Student: A tryptophan on one of the target's helices stands out in this site. The target is a DUF7344 domain-containing protein from Halobacteriales, possibly just one domain of it, and the binder is a nanobody.

Target: MTHGVDEATVRDKRLEDAGIDSNRLGDALDDPHCQYLLQYLRDTTGSASISDCATYVVSQITDSPQEEVSDDVLRRVQTWFYHGQLPMLDEHGVVEFDPDSRTVRLADDSPV

Starting nanobody: EVQLVESGGGLVQAGGSLRLSCVASGIILSRYTMAWYRQPPGNERDWVATIYRRSTYYADSVKGRFTVSRDNAKNTLYLQMNSLEPEDTATYYCWDNYRLIWGQGTLVTVSS

Here is the predicted structure of the unmutated complex.
């Protein structure tokens, strides 16, 4: 019988053949911006605005008080969250992102 | 020290094409979120395109006309701009979203 064959290896090959990048979530979780974002959401009850998320993340990256973070920097980090990071995390069930209200929360069934 | 130097700007007629380059030193671009922004005369910097790993993201105004890409061997970020319109006239800036720094800018002028 072949039941002992490495099924995880076969599944990963099939996902690549279908054009699914099984490492997209892994790449995101290696990003320090994403790590700080998820840390903030874990410590936040309910939803948070992407502005509050960006303020926290930038303050951690720069080791600076939140009130000293540049508005320009906050806008650029929010742009990345809005167009790339949050839609991708939402797609993988990590967060629930509402682009209309610009809010996000950790998903109840988050795999991380 | 991380530095970003843009080049490739110039004068081009509407309908034409240009390729912008952003050469980085002190950082390996392949691991970091990088973006292109543009600042039309007398206006704020507007987001144009972002690249993270193999994923690319575009502002609606440039989708289908602009392509962001990266050459890891040359540590260079590119913006291929096709079907240029006078509204694309701006100084174009490279942005490092991890280190939160700008390049110096390169001017693109699209004439009727």
């Amino acid at each position: 019988m072949t039941h002992g064959v490495d099924e995880a290896t076969v599944r990963d090959k099939r996902l690549e053949d279908a054009g699914i990048d099984s490492n997209r979530l892994g790449d995101a979780l290696d990003d320090p911006h994403c790590q700080y974002l998820l840390q903030y959401l874990r410590d936040t009850t309910g939803s948070a605005s992407i502005s509050d998320c960006a303020t926290y993340v930038v303050s951690q990256i720069t080791d600076s008080p939140q009130e000293e973070v540049s508005d320009d920097v906050l806008r650029r980090v929010q742009t990345w969250f809005y167009h790339g990071q949050l839609p991708m995390l939402d797609e993988h069930g990590v967060v629930e992102f509402d682009p209309d209200s610009r809010t996000v929360r950790l998903a109840d069934d988050s795999p991380v | 020290e991380v530095q970003l130097v843009e080049s490739g700007g110039g004068l081009v007629q509407a309908g034409g094409s240009l390729r912008l380059s952003c050469v980085a030193s002190g950082i390996i671009l392949s691991r970091y979120t990088m973006a292109w922004y543009r600042q039309p005369p007398g206006n704020e910097r507007d987001w144009v395109a972002t690249i993270y790993r193999r994923s690319t993201y575009y502002a609606d105004s440039v989708k289908g006309r602009f392509t962001v890409s990266r050459d890891n061997a040359k540590n260079t970020l590119y913006l291929q701009m096709n079907s240029l319109e006078p509204e694309d006239t701006a100084t174009y800036y490279c942005w490092d979203n991890y280190r939160l720094i700008w390049g110096q800018g390169t001017l693109v002028t699209v004439s009727s």

Tutor: That is the target's W80, numbering each chain sequentially rather than by an antibody scheme. The nanobody's T33, T50, Y52, Y57 and N97 surround it. All structures and outcomes here are computed, with nothing measured in a lab. Each mutant is compared with the reference, the best design so far.

Student: Should N97F be considered a gain-of-binding change?

Tutor: No, it is predicted to lose a lot of binding. In CDR3, N97 touches the target's W80 and makes a backbone hydrogen bond to its H33. Phenylalanine packs against H33, V77 and W80, but that bond disappears, as do those from the nanobody's Y52 and W102. The ring may be too bulky.

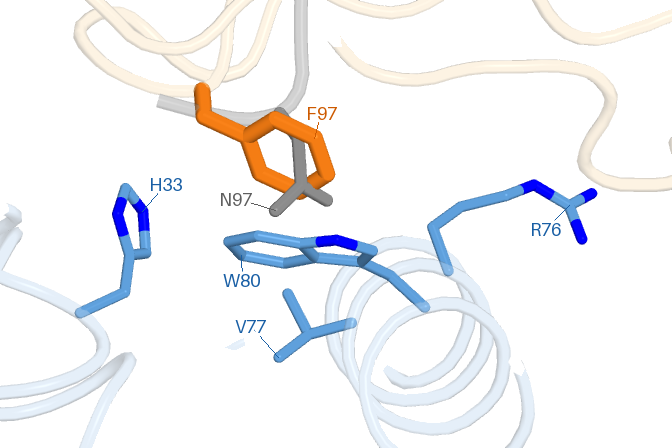
N97F near the target's H33, V77 and W80, with the old side chain gray, the new one orange and target residues blue. The close-ups each come from a single predicted structure, whose polar contacts are dashed; the text follows the consensus of the predictions, so the two can differ.

Student: Is Y57T expected to increase affinity?

Tutor: No, a large decrease is expected. Y57, in CDR2, lies against the target's W80 and G84. The mutant has no reliable pose, so I can only infer that threonine is too short to replace the ring.

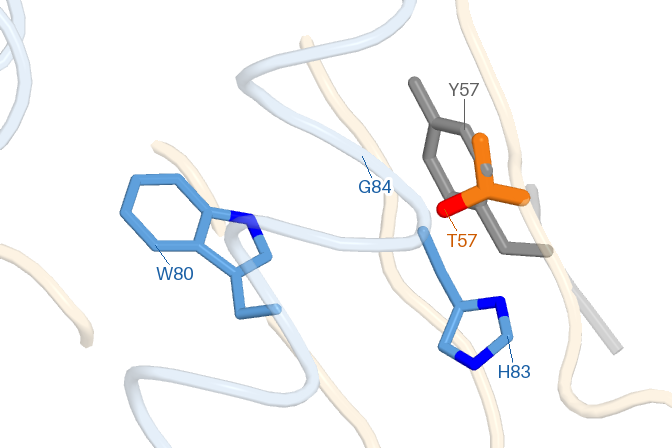
Y57T with the target's W80, H83 and G84.

Student: Is N97W likely to be harmful?

Tutor: Yes, likely very harmful. Tryptophan reaches the target's I61 as well as H33, V77 and W80, but the backbone hydrogen bond goes and the pose shifts. The nanobody's T33 and Y52 leave W80, again suggesting crowding.

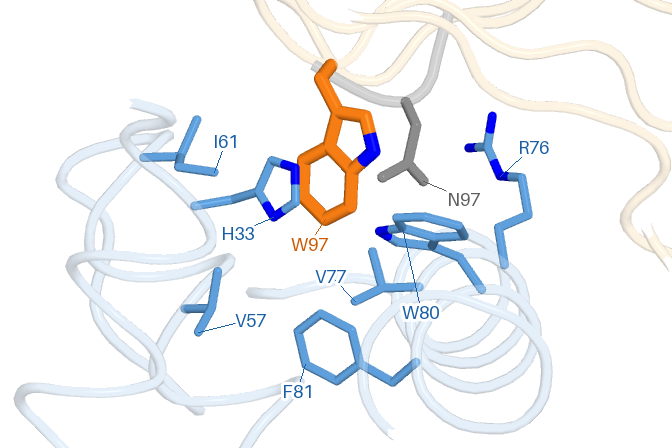
N97W among the target's H33, I61, V77 and W80.

Student: I'm worried R53I might wreck binding. Should I be?

Tutor: Yes, binding is predicted to worsen sharply. R53, in CDR2, forms a salt bridge with the target's D27. Isoleucine only grazes D27 and has no charge to pair with it, which probably explains the loss.

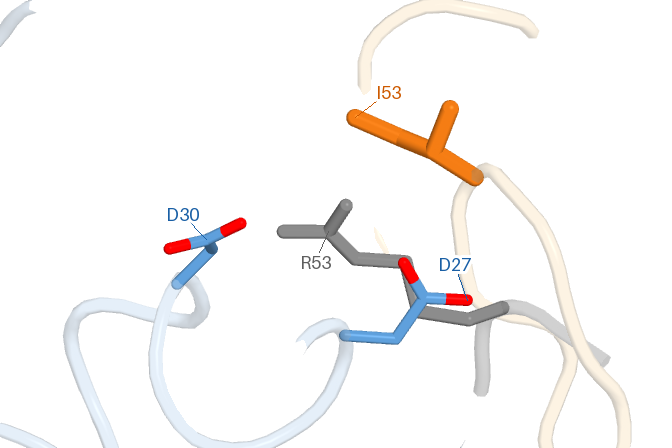
R53I beside the target's D27 and D30.

Student: How's binding affected by Y57M?

Tutor: Very negatively, in the prediction. The nanobody can't be placed with confidence. Methionine is long and hydrophobic, but its flexible chain may be a poor substitute for a flat ring against the target's W80 and G84.

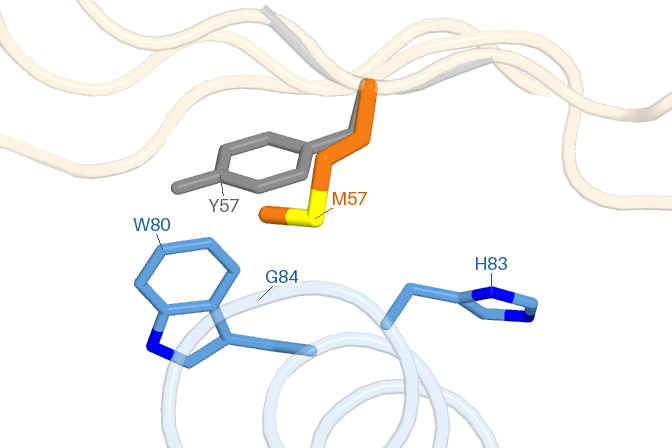
Y57M laid onto the earlier design's pose, with the target's W80, H83 and G84.

Student: Does Y52F count as a gain-of-binding change?

Tutor: Yes, it is predicted to gain binding and becomes the reference. Y52, in CDR2, touches the target's D27 and W80 and hydrogen-bonds to D27's backbone. Phenylalanine gives up that bond, keeps both packing partners and adds A28. A purely nonpolar ring seems to fit better.

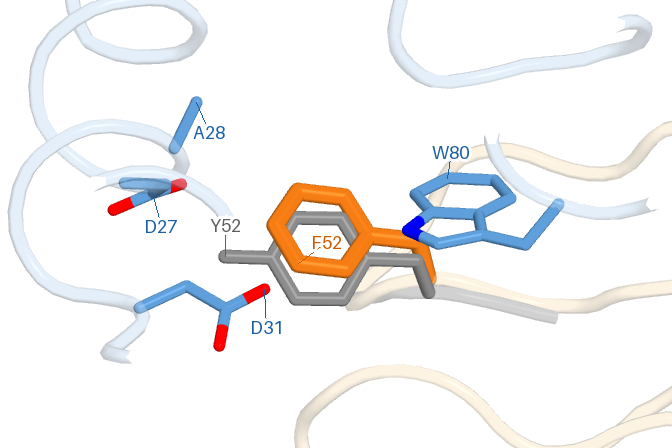
Y52F with the target's D27, A28, D31 and W80.

Student: With F52 in place, is N97F expected to raise affinity?

Tutor: No, a steep drop is expected. This time the backbone bond to the target's H33 survives, so losing it can't be the whole problem. The ring meets H33, V77 and W80, while the pose shifts and the nanobody's F52 leaves A28 and W80. Bulk remains the likelier cause.

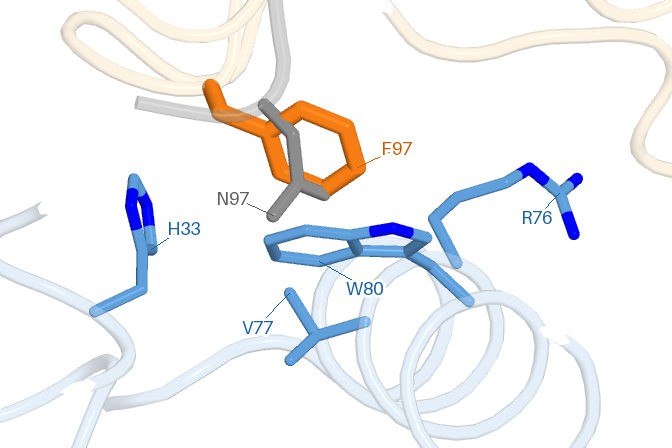
N97F in the Y52F design, with the target's H33, V77 and W80.

Student: Is Y57I likely to hurt binding?

Tutor: Yes, likely badly. Isoleucine keeps tyrosine's contact with the target's G84 but misses W80, and the nanobody's T33 and F52 lose W80 too. Tyrosine may help seat that whole group.

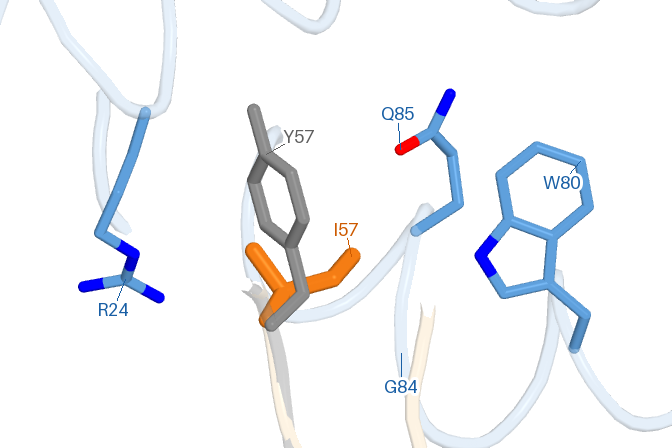
Y57I with the old binder laid onto the new pose, near the target's W80 and G84.

Student: Should I worry about Y98W wrecking binding?

Tutor: No, it is predicted to leave binding about the same, so Y98 stays. This CDR3 tyrosine rests on the target's P32. Tryptophan does too, and also touches H33. Aromatic rings stack well on proline, and either seems to serve.

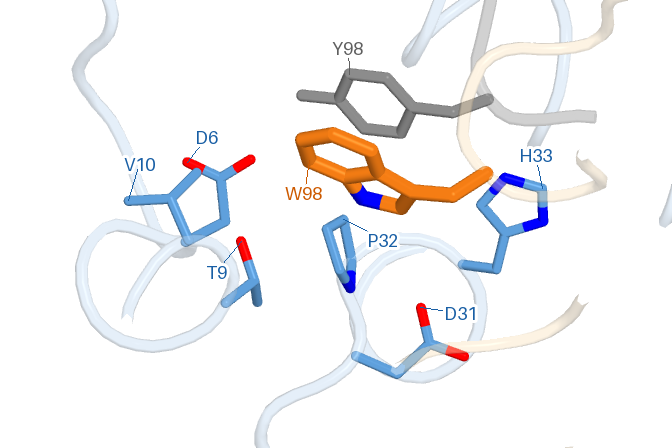
Y98W with the target's D31, P32 and H33.

Student: What does R54G do to binding?

Tutor: Little, by the prediction, and it isn't kept. R54, in CDR2, only brushes the target's E16, and glycine makes no lasting contact. The nanobody's S55 loses a hydrogen bond to the target's R24, apparently at little cost.

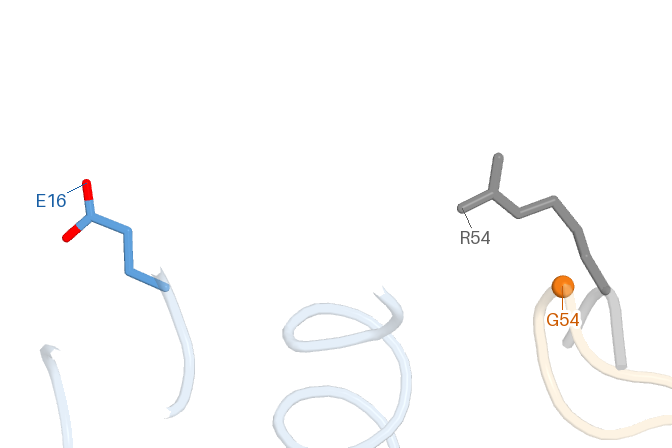
R54G and the target's E16.

Student: Would you call Y98R a gain-of-binding change?

Tutor: No, a heavy loss is predicted, and no dependable pose emerges. Since tyrosine and tryptophan are both tolerated, I infer that the target's P32 favors a ring over a flexible, charged chain.

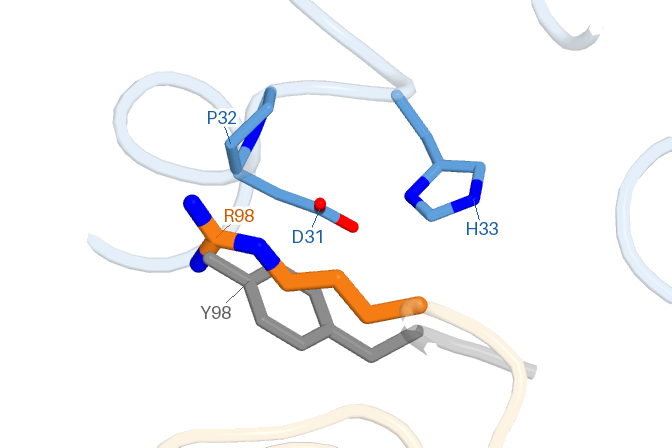
Y98R with the target's D31, P32 and H33.

Student: Should we expect higher affinity from Y57W?

Tutor: No, much lower affinity is expected. Tryptophan keeps the target's W80 and reaches R24, but loses G84. With threonine, methionine and isoleucine also faring poorly, the position seems to need tyrosine's particular size and shape.

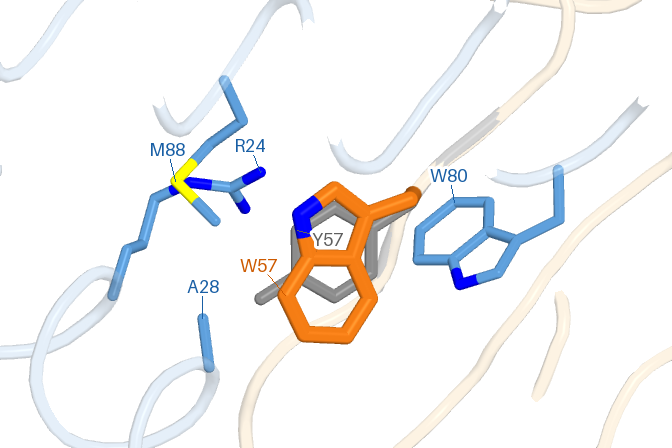
Y57W with the old binder laid onto the new pose, near the target's R24, A28 and W80.

Student: Is T50K likely to be harmful?

Tutor: Yes, likely severely. T50, in CDR2, tucks against the target's W80. With lysine the pose is too uncertain to read, but a long, charged side chain plausibly has no room there.

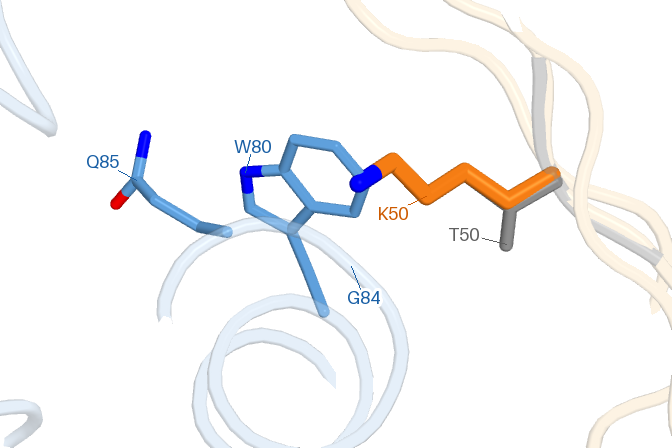
T50K laid onto the earlier design's pose, with the target's W80, G84 and Q85.

Student: I'm worried R31Y might ruin binding. Should I be?

Tutor: No, predicted binding hardly moves, and the reference stands. R31, in CDR1, forms a salt bridge with the target's D30, while tyrosine finds no steady partner. The nanobody's R54 gains a salt bridge to D27, which may compensate.

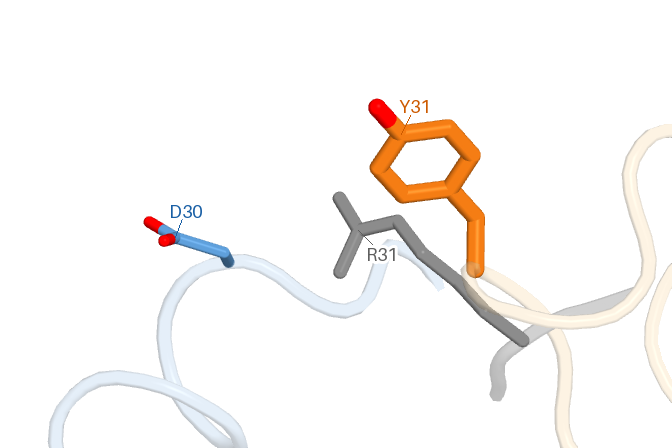
R31Y and the target's D30.

Student: How's binding affected by L100F?

Tutor: Positively, the prediction says, and it joins Y52F in the reference. L100, in CDR3, touches the target's V73. Phenylalanine keeps that contact and extends to V58, I61, T62 and V77. It appears to fill a largely hydrophobic patch that leucine only edges into.

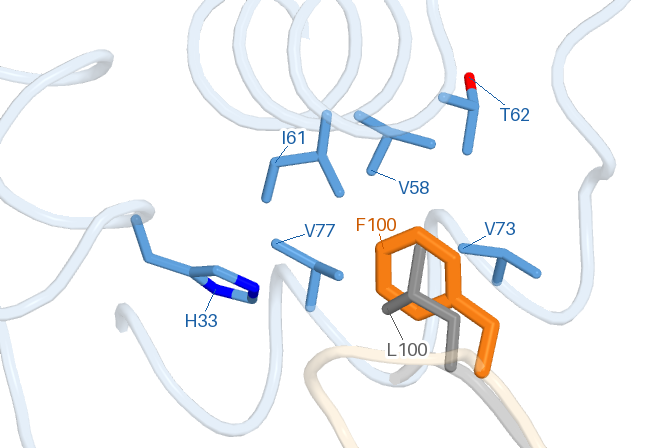
L100F among the target's V58, I61, T62, V73 and V77.

Student: Should R54Q be considered a gain-of-binding change?

Tutor: No, it is predicted to be neutral and isn't carried forward. In this reference, R54 touches the target's I20 and forms a salt bridge with D27. Glutamine instead makes a backbone hydrogen bond to D27. As with glycine, the arginine looks dispensable.

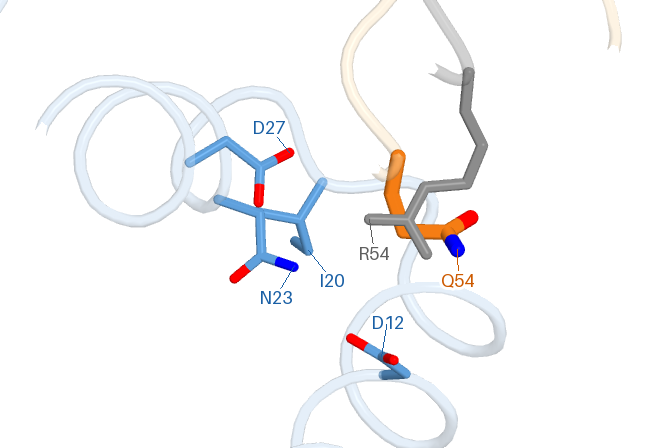
R54Q with the target's I20, N23 and D27.

Student: Which design comes out best, and what does this target want?

Tutor: Y52F+L100F, which is predicted to bind far better than the start, with a confidently modelled interface.

Final nanobody: EVQLVESGGGLVQAGGSLRLSCVASGIILSRYTMAWYRQPPGNERDWVATIFRRSTYYADSVKGRFTVSRDNAKNTLYLQMNSLEPEDTATYYCWDNYRFIWGQGTLVTVSS

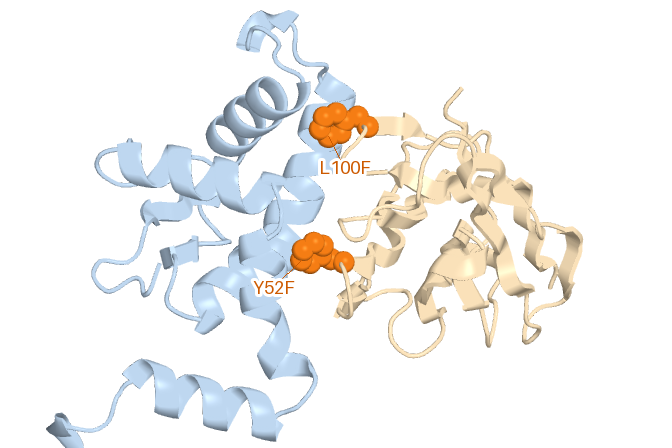
The final complex, with the target pale blue, the binder pale orange and the changed side chains, F52 and F100, as orange spheres.

Tutor: The predictions favor a close fit around the target's W80, with phenylalanine at nanobody position 52, tyrosine at 57 and the small threonine at 50. They also favor phenylalanine at 100 for the hydrophobic patch around the target's V73, an aromatic ring at 98 over its P32, arginine at 53 for its D27 and D30, and the compact asparagine at 97 beside its H33. The nanobody's Y37, W47 and W102 add framework contacts with the target's R76, T79, H83 and D72, though no mutant tests them. Positions 31 and 54 look tolerant.

Avoid large rings at 97, long charged side chains at 50 or 98, trading away the charge at 53, and replacing Y57. Extra bulk seems to pay only where the target has room for it.